Interviewer: The target is a leucine-rich repeat domain-containing protein from Triparma laevis.

Target sequence: MAYKIVVVDIPEGVESIGKAAFMNCVSLTTVSFPKTLTSIGARSFYQCSSLDNVDLLHTNLKQLGHQAFHFCWNLKSMTIPDSLQTLEPGVFDECPKLVPSKVGFYDSNAVVAHL

Starting minibinder: MKKLKIKKNISDYSPEQLKLLEKKLEELKKKGYNFEINDEMVNFTIQLKKESEVKKAILEILIIFYEIKQAAKKQ

Predicted complex (target, then binder):
């Protein structure tokens, strides 16, 4: 059962987070992303309602998949790296605490509005 | 040259939201942001001279959709 997972440290060498990999991990508050990461799959963090900050700045991320952070009710900030090439539909849908004026791609807190 | 693709689903937009969207998309077009639109989607394909411009492009596009959502909440 995934409801007890609070912290995930994704190992260096991982290049992709699979479709729905952490779907409905409602207790997940913290994820550490490896520098090797290039893709986040569809609905991978769907309904991670306790996830509050996502730092992708130091990754090689190219793609954010369909609805990847959909229903992240507590998500307040996200940093996005300059390597990003594709933002699929609904990535930040139902993320009410994200506000676009706070989006950062460097050292600052990032907030991306609901799409 | 940096290529950025942003896709937004608009199939649930009201006629009022679609009128506001059209107005805001004209402003983005003046800034050189290319897009295709149908009844379901707006698909942006953006060519940027520098990677440092990715953040600005994402913010300018996402802000219009945030504003459309906020305008609907006032109704």

All structures and effects on binding here are computed predictions, not measurements.

The first trial is K7I+Y66H. Binder Lys7 pairs backbones with target Leu87, rests against Glu88 and Pro89, and forms a salt bridge with Glu88. Binder Tyr66 lies against target Pro100. Does the pair impair binding?

Designer: Yes, predicted binding is severely impaired, and the starting design remains the template, the best so far on which each trial builds. The variant has no reliable placement, so neither substitution can be singled out.

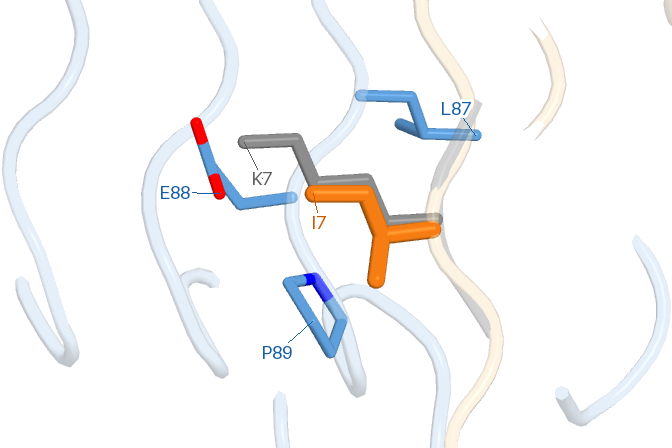
K7I laid onto the template's pose near target Leu87, Glu88 and Pro89, with the old side chain gray, the new one orange and target residues blue. These views use one predicted model apiece and draw its polar contacts as dashes; the description keeps to bonds found in a majority of the models.

Interviewer: In the binder's second helix, Ile58 contacts target Phe105 and Ile63 contacts target Pro100. For I58S+I63F, which way does binding move?

Designer: Sharply downward in the prediction, with no trustworthy complex. Serine may give up needed hydrophobic contact, or phenylalanine may crowd the interface.

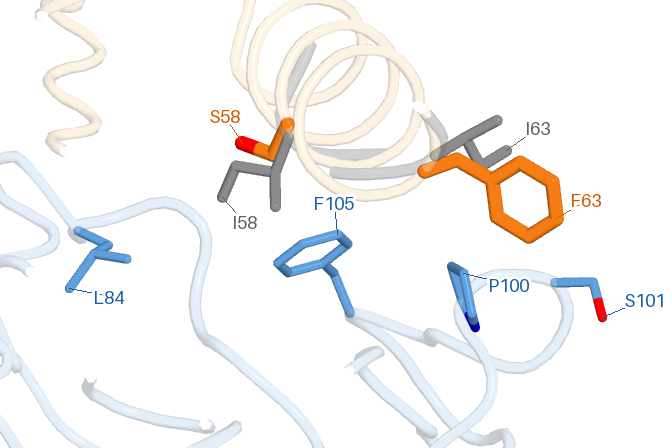
I58S+I63F laid onto the template's pose near target Leu84, Pro100, Ser101 and Phe105.

Interviewer: Binder Glu51 rests against target Asp82, which binder Val54 only grazes. I'm deciding whether to order E51P+V54T. Does it bind better or worse than the template?

Designer: Much better, by prediction, and it becomes the template. Pro51 hardly reaches target Asp82, but Thr54 hydrogen-bonds to that residue's backbone. Binder Ile58 gains contact with target Ile80, while binder Lys2 loses a hydrogen bond to target Ser83. Threonine offers a hydroxyl in a valine-sized shape, which plausibly helps, though this trial cannot divide the credit.

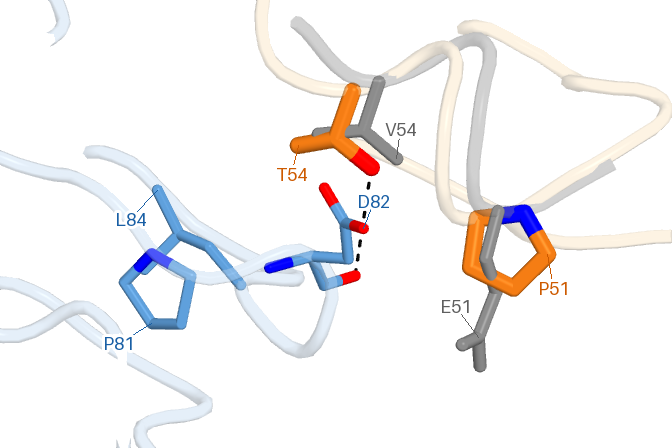
E51P+V54T beside target Pro81, Asp82 and Leu84.

Interviewer: Leu4, in the binder's first strand, leans on target Gln85, and binder Pro51 skims target Asp82. What happens if we go with L4V+P51V?

Designer: Modelled binding gets far weaker. Val51 contacts target Asp82, but Val4 scarcely reaches target Leu84 and Gln85. Binder Ile58 picks up target Leu84 and Leu87, binder Leu62 loses Leu87, and binder Lys2 regains its bond to target Ser83. The shorter strand residue or the loss of proline may unsettle the fit.

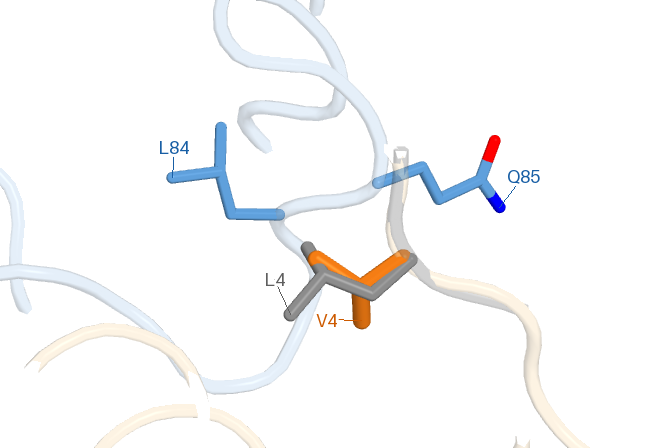
L4V beside target Leu84 and Gln85.

Interviewer: Lys69, in the binder's second helix, forms a salt bridge with target Glu94. Does K69R impair binding?

Designer: Yes, predicted binding is badly impaired, and the binder cannot be placed with confidence. Arginine keeps the positive charge, so its larger, flatter end may be the difficulty, but the contacts don't explain the result.

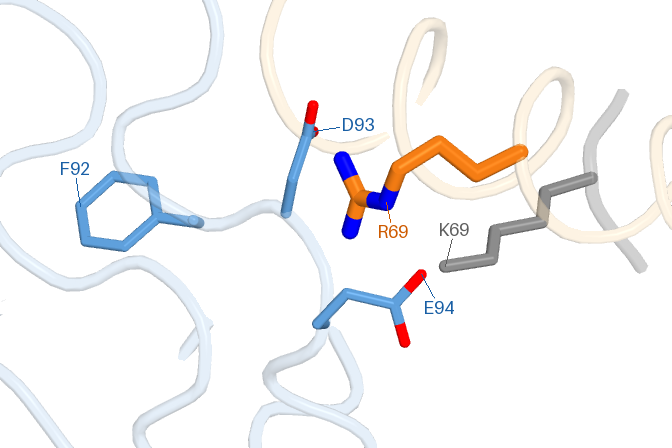
K69R near target Phe92, Asp93 and Glu94.

Interviewer: Binder Lys2 hydrogen-bonds to the backbone of target Asp82 and Leu84, while binder Leu59 has no consistent contact in this template. For K2G+L59Y, what is the direction of any change?

Designer: Downward: computed binding deteriorates. Tyr59 reaches target Pro100 and Ser101, but Gly2 holds nothing steadily. The lost hydrogen bonds and a more flexible strand may outweigh anything tyrosine adds.

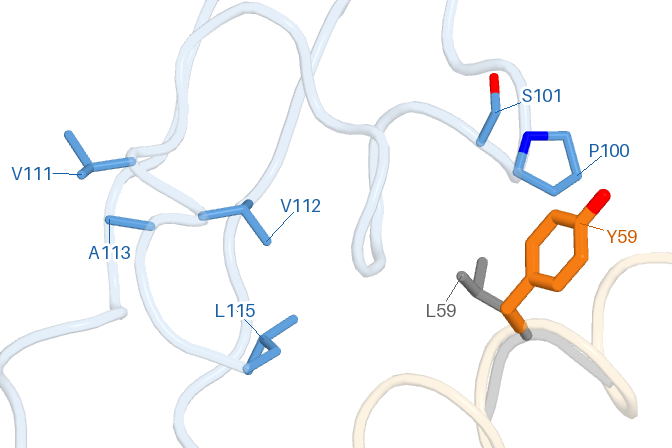
L59Y near target Pro100, Ser101, Val111 and Val112.

Interviewer: Binder Lys5 pairs backbones with target Gln85 and Leu87 and lies against Thr86. Binder Ser52 brushes target Asp82. If I order K5E+S52P, should I expect better or worse binding?

Designer: Far worse, according to the prediction, and no dependable arrangement emerges. Proline lacks a backbone amide hydrogen and could distort the second helix here, although the accompanying charge reversal prevents a firm assignment.

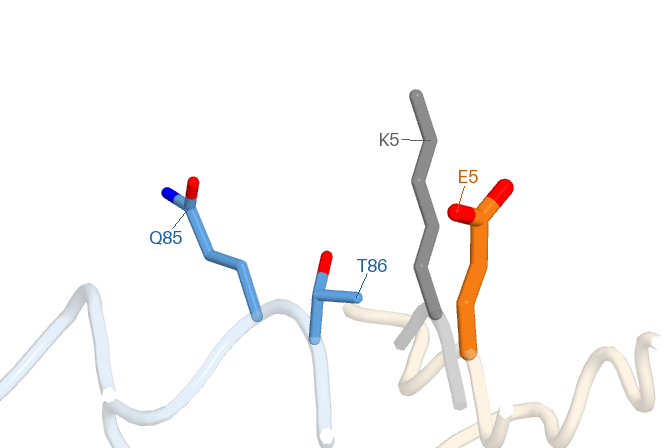
K5E beside target Gln85 and Thr86.

Interviewer: Binder Tyr66 sits against target Pro100. What happens to binding with Y66M alone?

Designer: It is predicted to get much weaker, leaving no convincing complex. This isolates position 66. Aromatic rings stack well against proline, and flexible methionine probably cannot supply the same flat surface.

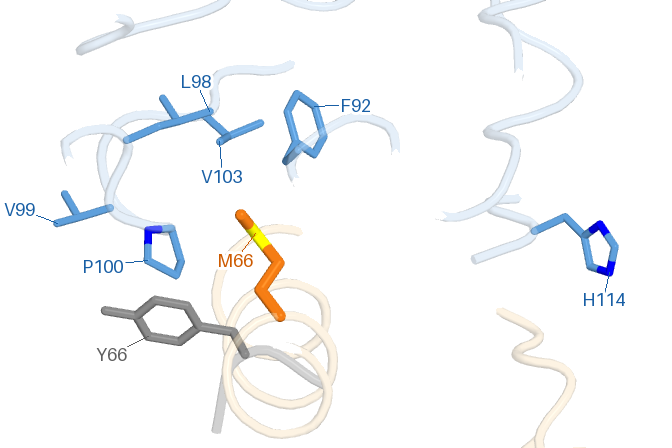
Y66M near target Phe92, Leu98, Val99 and Pro100.

Interviewer: K7L+Y66F replaces the binder lysine that meets target Leu87, Glu88 and Pro89, along with the tyrosine on target Pro100. Does it impair binding?

Designer: Yes, heavily in the prediction, and the binder's position becomes uncertain. Phenylalanine keeps the ring, whereas leucine cannot form the salt bridge to target Glu88. I suspect K7L, though it isn't isolated.

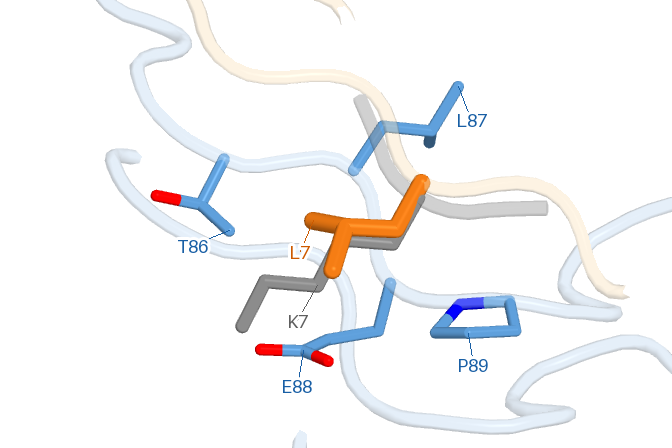
K7L beside target Thr86, Leu87, Glu88 and Pro89.

Interviewer: Binder Ile6 nestles against target Leu87, and binder Pro51 just reaches target Asp82. For I6K+P51E, which direction does binding take?

Designer: Steeply downward, as modelled, with no reliable docking. The starting design accommodates Glu51, so the likelier problem is a charged lysine facing the target's hydrophobic Leu87.

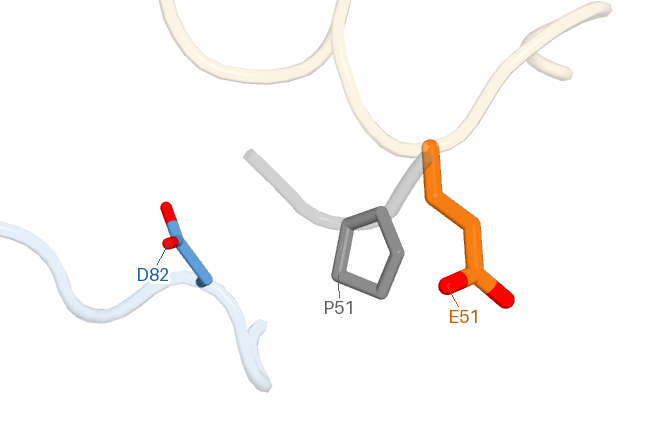
P51E laid onto the template's pose beside target Asp82.

Interviewer: Binder Thr54 hydrogen-bonds to the backbone of target Asp82. Suppose I order the reversion T54V. Does it bind better or worse?

Designer: Worse; predicted binding drops. Val54 only grazes target Pro81, Asp82 and Leu84, although binder Lys2 recovers its bond to target Ser83. Because valine and threonine are so close in size, this single substitution points to the hydroxyl's hydrogen bond as the useful feature.

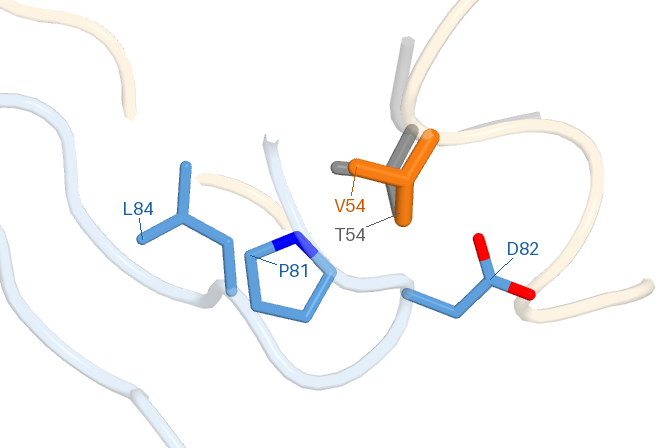
T54V beside target Pro81, Asp82 and Leu84.

Interviewer: Binder Lys5 runs along target Gln85, Thr86 and Leu87, and binder Tyr66 meets target Pro100. What happens if we go with K5E+Y66F?

Designer: Nothing really; computed binding is roughly unchanged, and the template stays. Glu5 keeps the backbone pairing and the contact with target Thr86, and Phe66 covers target Val99 and Pro100. Binder Ile58 loses target Ile80. Position 5 seems to work mainly through its backbone, and tyrosine's hydroxyl looks dispensable. That strengthens the suspicion of S52P and K7L in the earlier pairs.

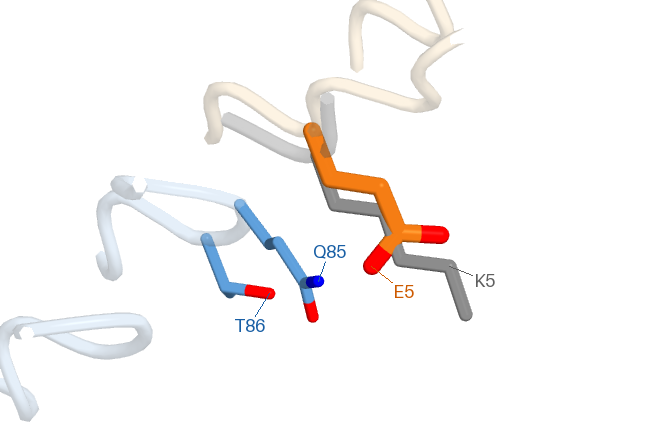
K5E alongside target Gln85 and Thr86.

Interviewer: Binder Leu4 contacts target Gln85, and binder Tyr66 contacts target Pro100. Does L4A+Y66W impair binding?

Designer: Yes, expected binding falls greatly, with no credible placement. Alanine may be too short to reach target Gln85, echoing the pair containing L4V, or tryptophan may be too bulky. Both could contribute.

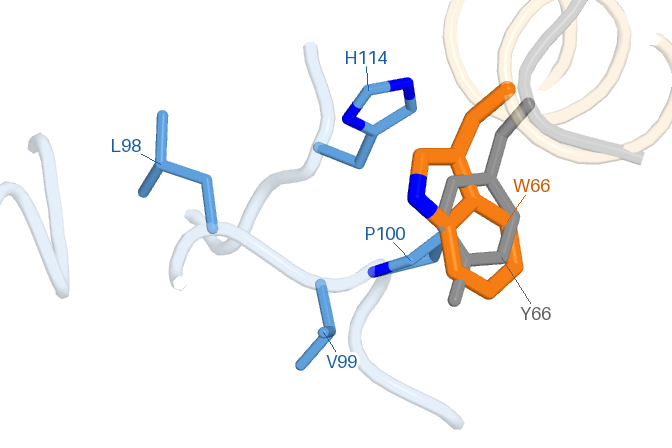
Y66W laid onto the template's pose near target Leu98, Val99, Pro100 and His114.

Interviewer: Lys55, in the binder's second helix, lightly brushes target Leu57, Ile80 and Asp82. For K55R, which way does binding go?

Designer: Upward: predicted binding improves, and this becomes the template. Arg55 settles against target Leu57, Ile80 and Tyr106 and forms a salt bridge with Asp82. Its longer reach and broad charged end probably turn glancing contacts into firm ones.

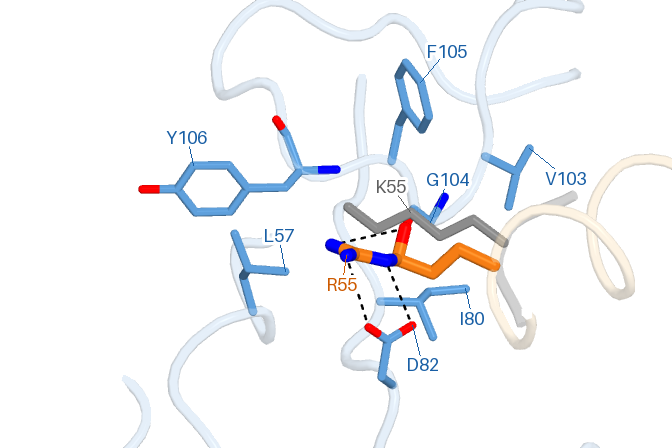
K55R among target Leu57, Ile80, Asp82 and Tyr106.

Interviewer: Binder Lys7 meets target Leu87 and Pro89 and bridges to Glu88, while binder Glu60 has no lasting target contact. I'm considering ordering K7I+E60D. Is it better or worse?

Designer: Worse; modelled binding drops. Ile7 keeps the backbone bond to target Leu87 and the contact with Pro89, but loses Glu88. Asp60 still has no steady partner. The missing salt bridge is the likely cost, though aspartate could also weaken the helix.

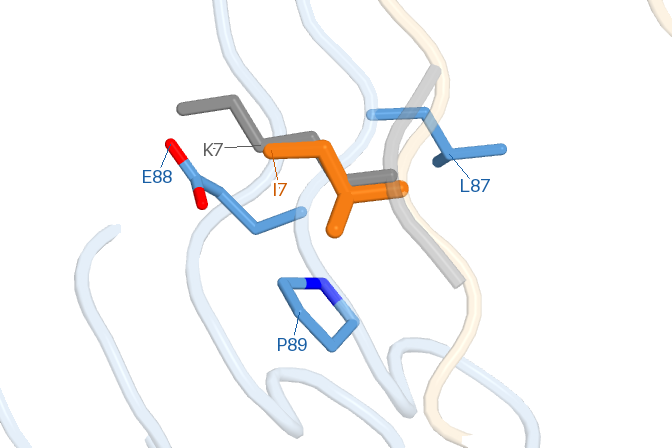
K7I beside target Leu87, Glu88 and Pro89.

Interviewer: Binder Arg55 engages target Leu57, Ile80, Asp82 and Tyr106, and binder Leu62 rests on target Leu87 and Phe92. What happens with R55Q+L62E?

Designer: Predicted binding improves, making this the template. Gln55 only skims target Ile80, Asp82, Val103 and Gly104, while Glu62 lies against target Pro100 and Phe105. Binder Leu59 gains target Pro100, Gly104 and Phe105, and binder Lys8 loses its salt bridge to target Asp93. The helix may settle differently, with new packing that outweighs the lost salt bridges, but neither substitution can be credited alone.

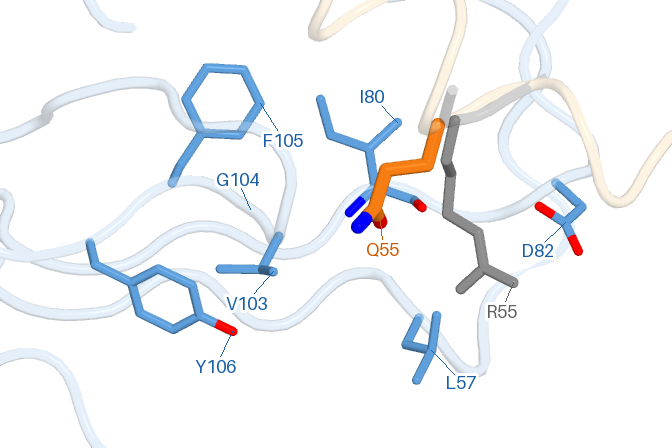
R55Q among target Ile80, Asp82, Val103 and Gly104.

Interviewer: Which design comes out best overall?

Designer: The one carrying E51P+V54T+K55Q+L62E, which is predicted to bind far better than the start, with a confidently modelled interface.

Final sequence: MKKLKIKKNISDYSPEQLKLLEKKLEELKKKGYNFEINDEMVNFTIQLKKPSETQKAILEIEIIFYEIKQAAKKQ

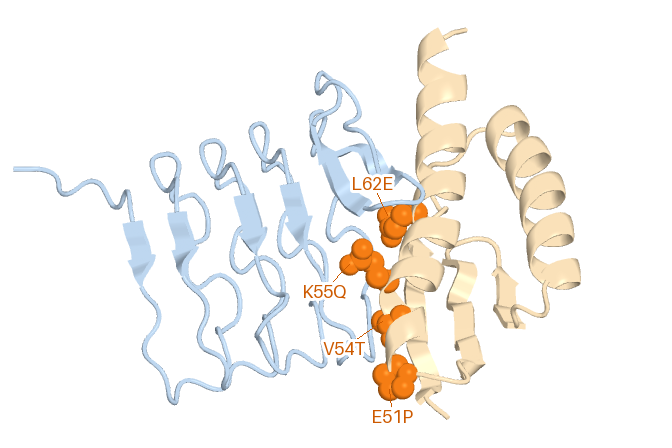
The whole final complex, with the target pale blue, the binder pale orange and side chains that differ from the start as orange spheres.

Interviewer: What does this target want from a binder?

Designer: The predictions favor a strand that pairs with the backbone of target Gln85 and Leu87 through binder positions 5 and 7. Along it, they favor Lys2 for hydrogen bonds to the target backbone, full-sized hydrophobic side chains at 4 and 6, and a positive Lys7 facing target Glu88, though this evidence comes from paired substitutions. Position 5 appears to accept either charge.

On the binder's second helix, they favor Thr54 bonding to the backbone of target Asp82, accompanied by Pro51. Position 66 suits tyrosine or phenylalanine against target Pro100. Position 69 suits lysine, which bridges to target Asp93 in the final design. Arg55 helps alongside Leu62, but Gln55 with Glu62 does better, with binder Leu59, Glu62 and Ile63 gathered around target Pro100 and binder Ile58 on target Ile80.

The clearest things to avoid in the binder are valine at 54, methionine at 66 and arginine at 69. Less directly, the predictions also argue against shrinking 2, 4 or 58, putting a charge at 6, removing the charge at 7, and placing proline at 52.